Engineer: The target is the thiamine biosynthesis protein ThiS from Bacteroidota: MTITLKYFGLIADITNTNEELYSLEKSDFTTNDLIKELNKRYIGLQNISFAIAVNKSITTTAINLNNNDIIALLPPFAGG

The starting antibody Fv, with heavy (HC) and light (LC) chains, is: VH: QITLKESGPTLVKPTQTLTLTCTFSGFPLNKISMVVSWIRQPPGKALEWLASINGKDIKSYNPSLKSRLTVTKDTSKNQVVLTMTNMDPVDTATYYCARERPDGIAYWGQGTLVTVSS VL: DIQMTQSPSSLSTSVGDRVTITCRASQDVDKFVAWYQQKPGKAPKLLIYDANKLESGVASRFSGSGSGTDFTFTISSLQPEDVATYFCQQDLSYPYTFGQGTKLEIK

Predicted starting complex, target first:
Amino acid sequence: MTITLKYFGLIADITNTNEELYSLEKSDFTTNDLIKELNKRYIGLQNISFAIAVNKSITTTAINLNNNDIIALLPPFAGG
Amino acid sequence: QITLKESGPTLVKPTQTLTLTCTFSGFPLNKISMVVSWIRQPPGKALEWLASINGKDIKSYNPSLKSRLTVTKDTSKNQVVLTMTNMDPVDTATYYCARERPDGIAYWGQGTLVTVSS
Amino acid sequence: DIQMTQSPSSLSTSVGDRVTITCRASQDVDKFVAWYQQKPGKAPKLLIYDANKLESGVASRFSGSGSGTDFTFTISSLQPEDVATYFCQQDLSYPYTFGQGTKLEIK
């Protein structure tokens, strides 16, 4: 199973890329699992607030990820 | 089939530098999600995570052993190398290389006992 | 660092008995706890991940539960081959930290 990660703004500066494919080794991978992994892989993400959108829908709870899901990591927007 | 195997000296004198090599097969170390880790276990004691390196050359180290550890990889040889400086008898342990999954450390080498003794 | 406090440190019980081992994290680790079995001279073997999920190829008598800070590992009916040391581990963040282990014996 493969998902697409898209990084925006400051997040892309930390990851040094704006997009990458992430291969899933298990079928019950959630958004919380992904946040945990990204925070370990990109230490700079631990110090910033960001939102996660799954297929253009912002999520604040753990949801299961599916093959070909597009996951956006969005920096915070404060009025603008 | 995923395999990992540790190699290196089994006896090291205090103050010397330890170099251990992990030779792996069955997976490419070329993606951010592919992670090899070094973990040690002193005789009769808990496991202690030392360092991890992924396929994009992102490295993480146990802060309690900071300045003493270096982890590198050579993906053309399917190898990960751990260097630990200024060895002391308290560093006597079985050293494992392992492959992490996002949810656990599922694949372990057999381990190599390193004794630090004058 | 996140401390993992495991109890008991040793346990001696009979074949067929139910075994319960607990692990407490010093801070909230959500579901991100794994349990390992280690036999003398061998590498650890992953049994349980994400607190309650059974690793492929692991016998169904092994189970786990908990979330947050309090976690439990259970062997529903102890078998002779289960003599080993068992460890919990948080895998939420580096540094990964492990419990001190529970040595399980058959009396």

Analyst: All structures and binding outcomes here are computational predictions, not measurements.

Engineer: Numbering sequentially along each chain, what does HC Ser60 to Asn do in CDR-H2?

Analyst: It is predicted to be neutral. Serine only grazes target Lys40, and asparagine brushes both Lys40 and Ile43 without gripping either. The position seems too peripheral for this swap to matter, so the starting sequence remains the working design.

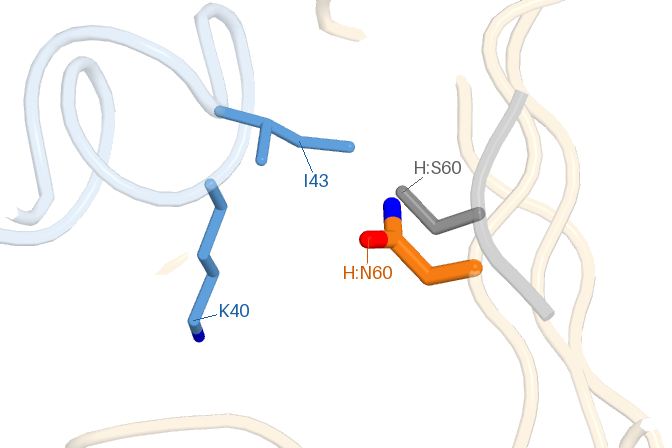
HC Ser60 to Asn near target Lys40 and Ile43, with the old side chain gray, the new one orange and target residues blue. These views use one predicted model apiece and draw its polar contacts as dashes; the discussion ignores those that don't recur across predictions.

Engineer: What about LC Tyr94 to Asp, in CDR-L3?

Analyst: That mutant is predicted to bind more weakly. Tyrosine rests against target Lys40, while the aspartate mutant cannot be placed reliably. An acid might seem a natural partner for lysine, but the ring probably offers packing that a short carboxylate cannot replace. Tyrosine stays.

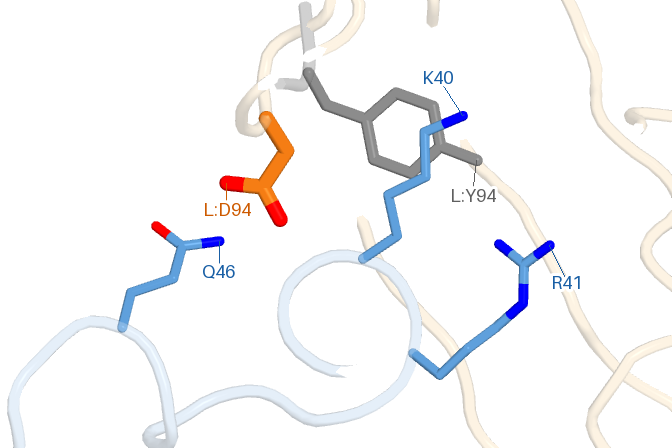
LC Tyr94 to Asp, with target Lys40, Arg41 and Gln46.

Engineer: And HC Ser33 to Met in CDR-H1, together with LC Phe32 to Glu in CDR-L1?

Analyst: The pair is predicted to impair binding. Originally, serine lies against target Tyr22, and phenylalanine against the helical target residues Asn32 and Lys36. The mutant has no dependable structure, so I cannot describe new contacts or divide the blame. Neither mutation is kept.

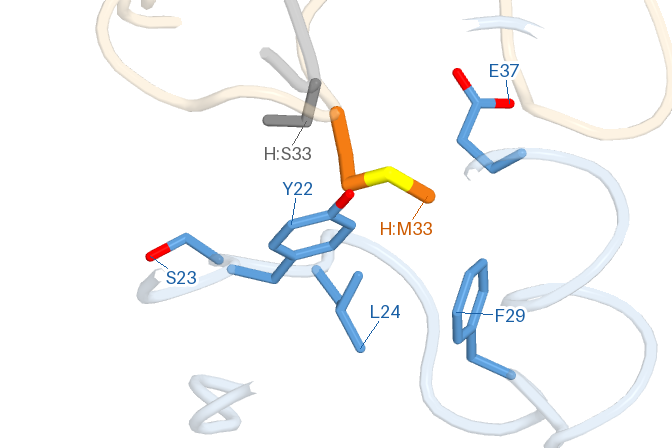
HC Ser33 to Met, with target Tyr22, Ser23, Leu24, Phe29 and Glu37.

Engineer: How does LC Phe32 to Tyr fare?

Analyst: The modelled interface improves greatly. The ring still sits against target Lys36, and although the Asn32 contact goes, tyrosine hydrogen-bonds to target Asp33. Adding a hydroxyl while preserving aromatic packing likely explains the gain. Elsewhere, HC Ile32 reaches target Glu20, and HC Glu100 forms a salt bridge with target Arg41. This becomes the working design.

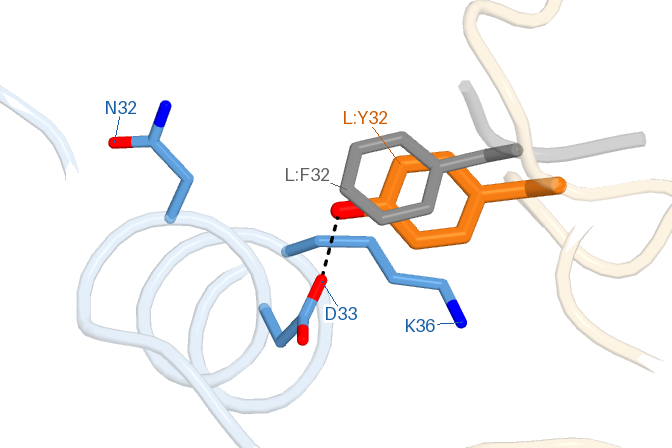
LC Phe32 to Tyr, with target Asn32, Asp33 and Lys36.

Engineer: On that background, what comes of HC Ile32 to Ala in CDR-H1 plus HC Pro102 to Leu in CDR-H3?

Analyst: Predicted binding is about the same. Isoleucine covers target Glu20, Tyr22 and Tyr42, whereas alanine reaches only Tyr42. Leucine keeps proline's contacts with target Phe29, Glu37 and Lys36, and adds Leu24. HC Asn54 gains a hydrogen bond to the target backbone at Arg41, while HC Ser33 loses one at Ser23. Gains and losses may cancel, and the working design is unchanged.

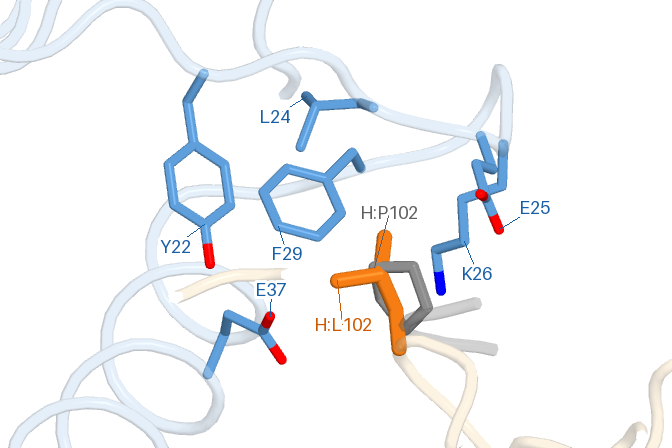
HC Pro102 to Leu, with target residues including Leu24, Phe29 and Glu37.

Engineer: What happens with LC Asp91 to Trp, in CDR-L3?

Analyst: It is predicted to be deleterious. Aspartate makes a salt bridge with target Lys36, and its backbone hydrogen-bonds to both Lys36 and Lys40. Tryptophan retains the Lys40 bond but merely leans on Lys36. Either the lost charge or the added bulk could be responsible, and this mutant alone cannot say which. Aspartate stays.

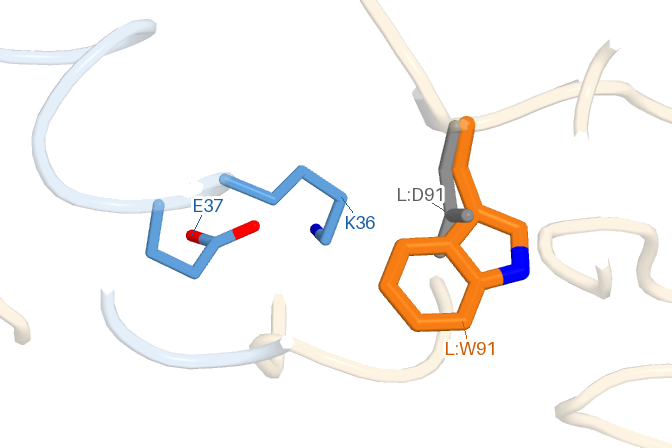
LC Asp91 to Trp, with target Lys36 and Glu37.

Engineer: And next door, LC Leu92 to Asp?

Analyst: The modelled interface deteriorates, so leucine is retained. Both side chains only skim target Lys36 and Lys40, and the acid forms no salt bridge with either. The contacts do not explain the decline.

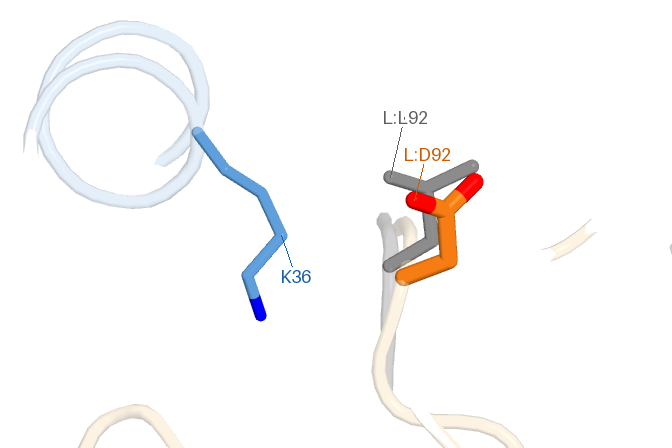
LC Leu92 to Asp, with target Lys36.

Engineer: What does LC Tyr32 to Ala do?

Analyst: This mutant is predicted to bind far more weakly, and its placement is uncertain. A methyl group can neither hydrogen-bond to target Asp33 nor cover Lys36 as the ring does. That suggests the tyrosine is an anchor, and it stays.

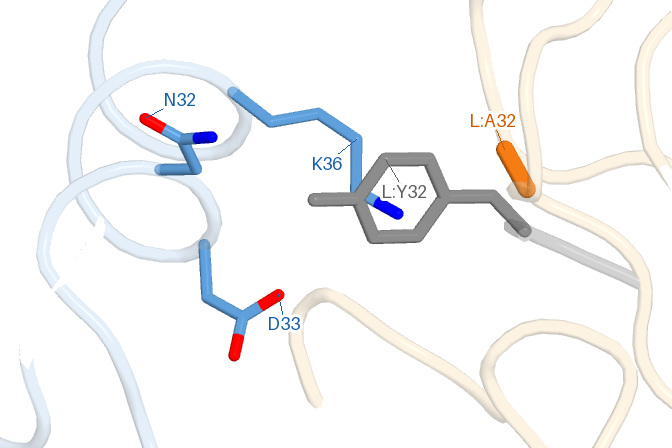
LC Tyr32 to Ala, with target Asn32, Asp33 and Lys36.

Engineer: How about HC Ile32 to Lys with HC Pro102 to Trp?

Analyst: Together they are predicted to impair binding severely. Lysine touches target Arg41 and hydrogen-bonds to Tyr42, but leaves the strand residues Glu20 and Tyr22. Tryptophan adds target Lys26 and Asp33 to proline's contacts. Meanwhile, HC Val35 and HC Glu100 lose target Arg41, and HC Arg101 loses target Glu25. The large ring may displace its neighbours, or the lysine may sit poorly beside an arginine. Both are set aside.

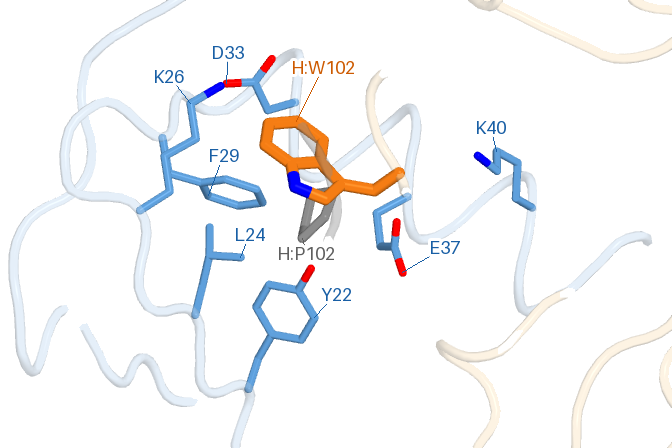
HC Pro102 to Trp, with target residues including Lys26, Phe29, Asp33 and Glu37.

Engineer: And HC Ile32 to Leu with LC Tyr32 to Asp?

Analyst: The modelled interface deteriorates sharply. Leucine preserves isoleucine's packing and also meets target Arg41. Aspartate trades tyrosine's contacts for a salt bridge with target Lys36, which LC Asp30 now engages too. However, that lysine loses its bonds to LC Asp91 and the HC Pro102 backbone. Given the alanine result, the missing tyrosine is the likelier cause, though the pair does not isolate it. Neither is carried forward.

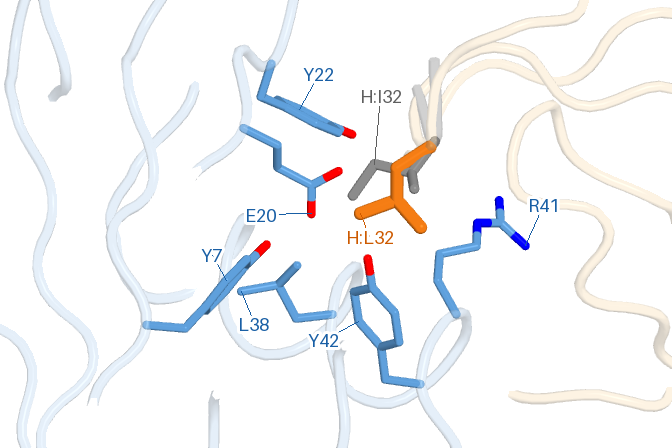
HC Ile32 to Leu, with target residues including Glu20, Tyr22, Arg41 and Tyr42.

Engineer: What is the effect of LC Asp91 to Glu?

Analyst: It is predicted to be neutral. The longer acid keeps the backbone hydrogen bond to target Lys36, but loses the salt bridge and the bond to Lys40. Those apparently contribute little overall. The working design keeps aspartate.

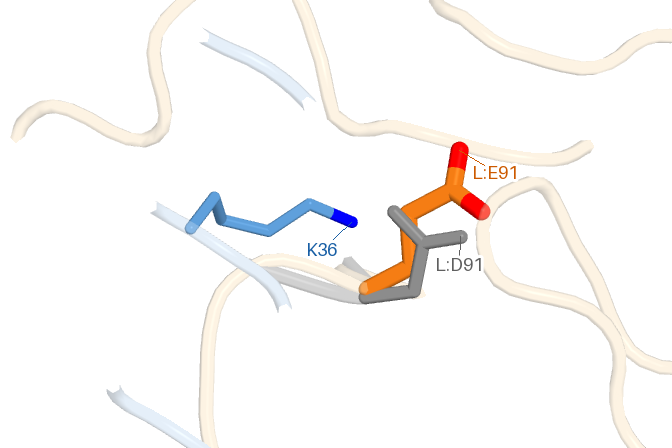
LC Asp91 to Glu, with target Lys36.

Engineer: And LC Asp91 to Gly?

Analyst: Again, predicted binding hardly changes, and aspartate stays. Glycine retains only the backbone bond to target Lys40, the same one tryptophan keeps. Since the charge can go without a clear penalty, bulk is the more plausible problem with tryptophan.

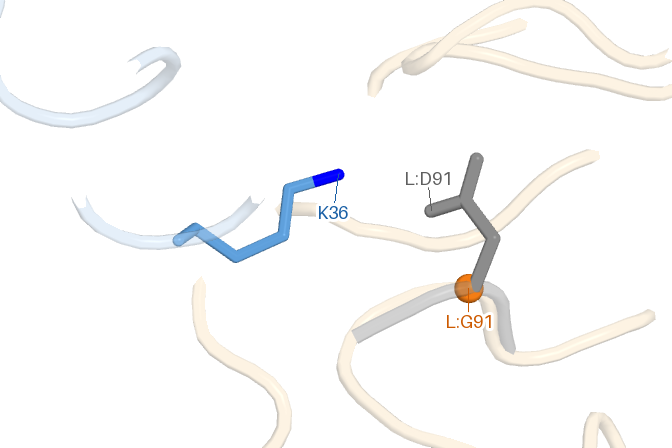
LC Asp91 to Gly, with target Lys36.

Engineer: What about HC Ile32 to Gln combined with HC Pro102 to Lys?

Analyst: That is predicted to be strongly deleterious. Glutamine hydrogen-bonds to target Arg41 but gives up isoleucine's packing. Lysine keeps the backbone bond to target Lys36 while losing Phe29 and Glu37. The antibody shifts, and LC Tyr32 gains contacts with target Asn32 and the Asp33 backbone, but HC Ser33 leaves target Tyr22 and Ser23, and HC Val35 leaves Arg41. Long polar side chains may suit these partly aromatic surfaces poorly. The pair is dropped.

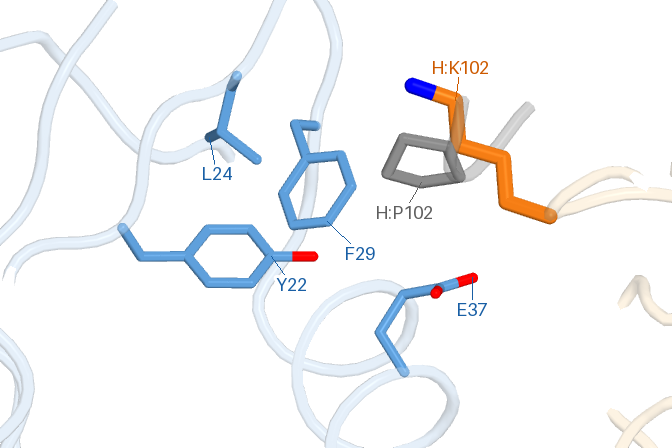
HC Pro102 to Lys, with target Tyr22, Leu24, Phe29 and Glu37.

Engineer: How does HC Arg101 to Tyr, in CDR-H3, compare?

Analyst: The modelled interface holds steady. Arginine lies against the target loop at Glu25 and Lys26, close to the lysine's positive charge. Tyrosine touches only Glu25, so relief from repulsion may offset the lost contact. Arginine remains.

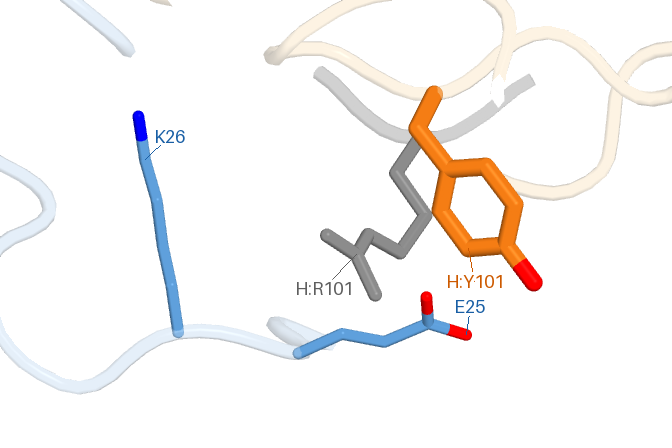
HC Arg101 to Tyr, with target Glu25 and Lys26.

Engineer: And HC Lys56 to Arg in CDR-H2, alongside HC Pro102 to Gly?

Analyst: This mutant is predicted to bind more tightly. Lysine scarcely reaches target Glu20, whereas arginine forms a salt bridge with it and hydrogen-bonds to target Tyr42 and the Thr15 backbone. Glycine gives up packing against target Phe29 and Glu37 but keeps the backbone bond to Lys36. Arginine's broad guanidinium group can engage several partners at once, which may help, but the credit belongs to the pair. Both join the working design.

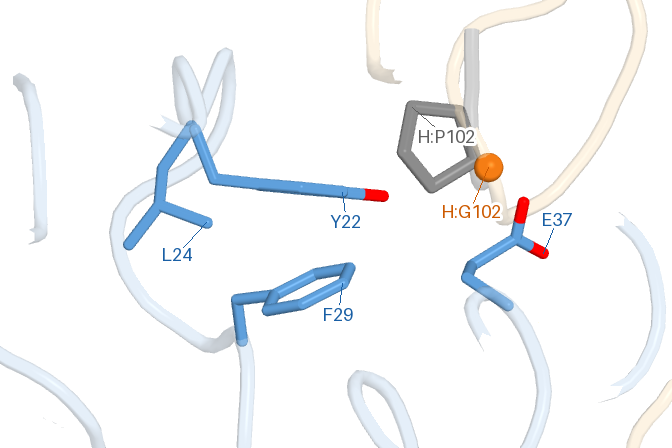
HC Pro102 to Gly, with target Tyr22, Leu24, Phe29 and Glu37.

Engineer: What does HC Asp103 to Lys do in CDR-H3?

Analyst: It is predicted to improve binding. Aspartate has a salt bridge with target Lys26. Lysine instead lies along the target loop residues Lys26, Asp28 and Phe29 and pairs with Asp33. There are costs: LC Asp50 loses its bridge to target Lys26 and sits near the like-charged Asp28, LC Lys53 stops packing against that aspartate, and HC Arg101 comes close to target Lys26. The wider packing and new charge pair presumably outweigh these, and the mutation is kept.

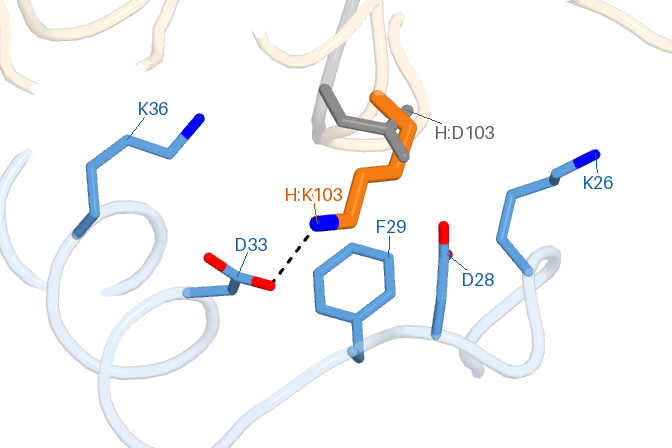
HC Asp103 to Lys, with target Lys26, Asp28, Phe29, Asp33 and Lys36.

Engineer: Which design ranks highest overall?

Analyst: The one carrying LC Phe32 to Tyr, HC Lys56 to Arg, HC Pro102 to Gly and HC Asp103 to Lys. It is predicted to bind far more tightly than the start, with a confidently modelled interface. Its sequence is: VH: QITLKESGPTLVKPTQTLTLTCTFSGFPLNKISMVVSWIRQPPGKALEWLASINGRDIKSYNPSLKSRLTVTKDTSKNQVVLTMTNMDPVDTATYYCARERGKGIAYWGQGTLVTVSS VL: DIQMTQSPSSLSTSVGDRVTITCRASQDVDKYVAWYQQKPGKAPKLLIYDANKLESGVASRFSGSGSGTDFTFTISSLQPEDVATYFCQQDLSYPYTFGQGTKLEIK

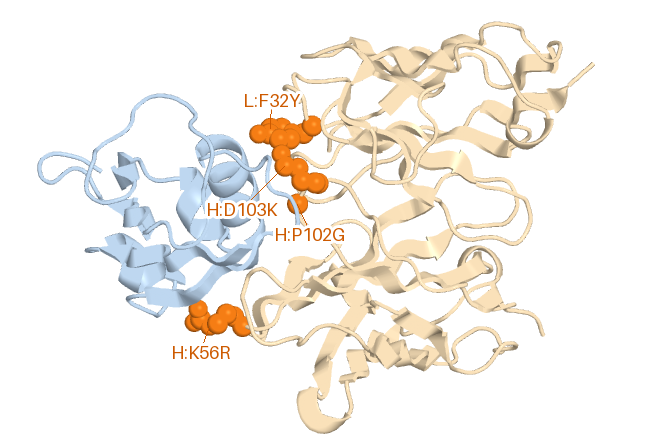
The final complex, with the target pale blue, the binder pale orange and side chains that differ from the start as orange spheres.

Engineer: So what does this target want from a binder?

Analyst: Against the target's helical Asp33, Lys36 and Lys40, the predictions favor tyrosines at LC 32 and LC 94. The clearest case is LC 32, which combines packing with a hydrogen bond. They also favor lysine at HC 103, spanning the target loop to reach Asp33, and, as a pair, arginine at HC 56 facing target Glu20 with glycine at HC 102. Isoleucine at HC 32 supplies hydrophobic packing against target Tyr22 and Tyr42, though its contribution is never isolated.

The predictions disfavor removing the ring at LC 32, placing tryptophan at LC 91, and combining a long polar residue at HC 32 with tryptophan or lysine at HC 102. They also caution against adding acids simply because target lysines are near, since aspartate at either LC 92 or LC 94 weakens modelled binding.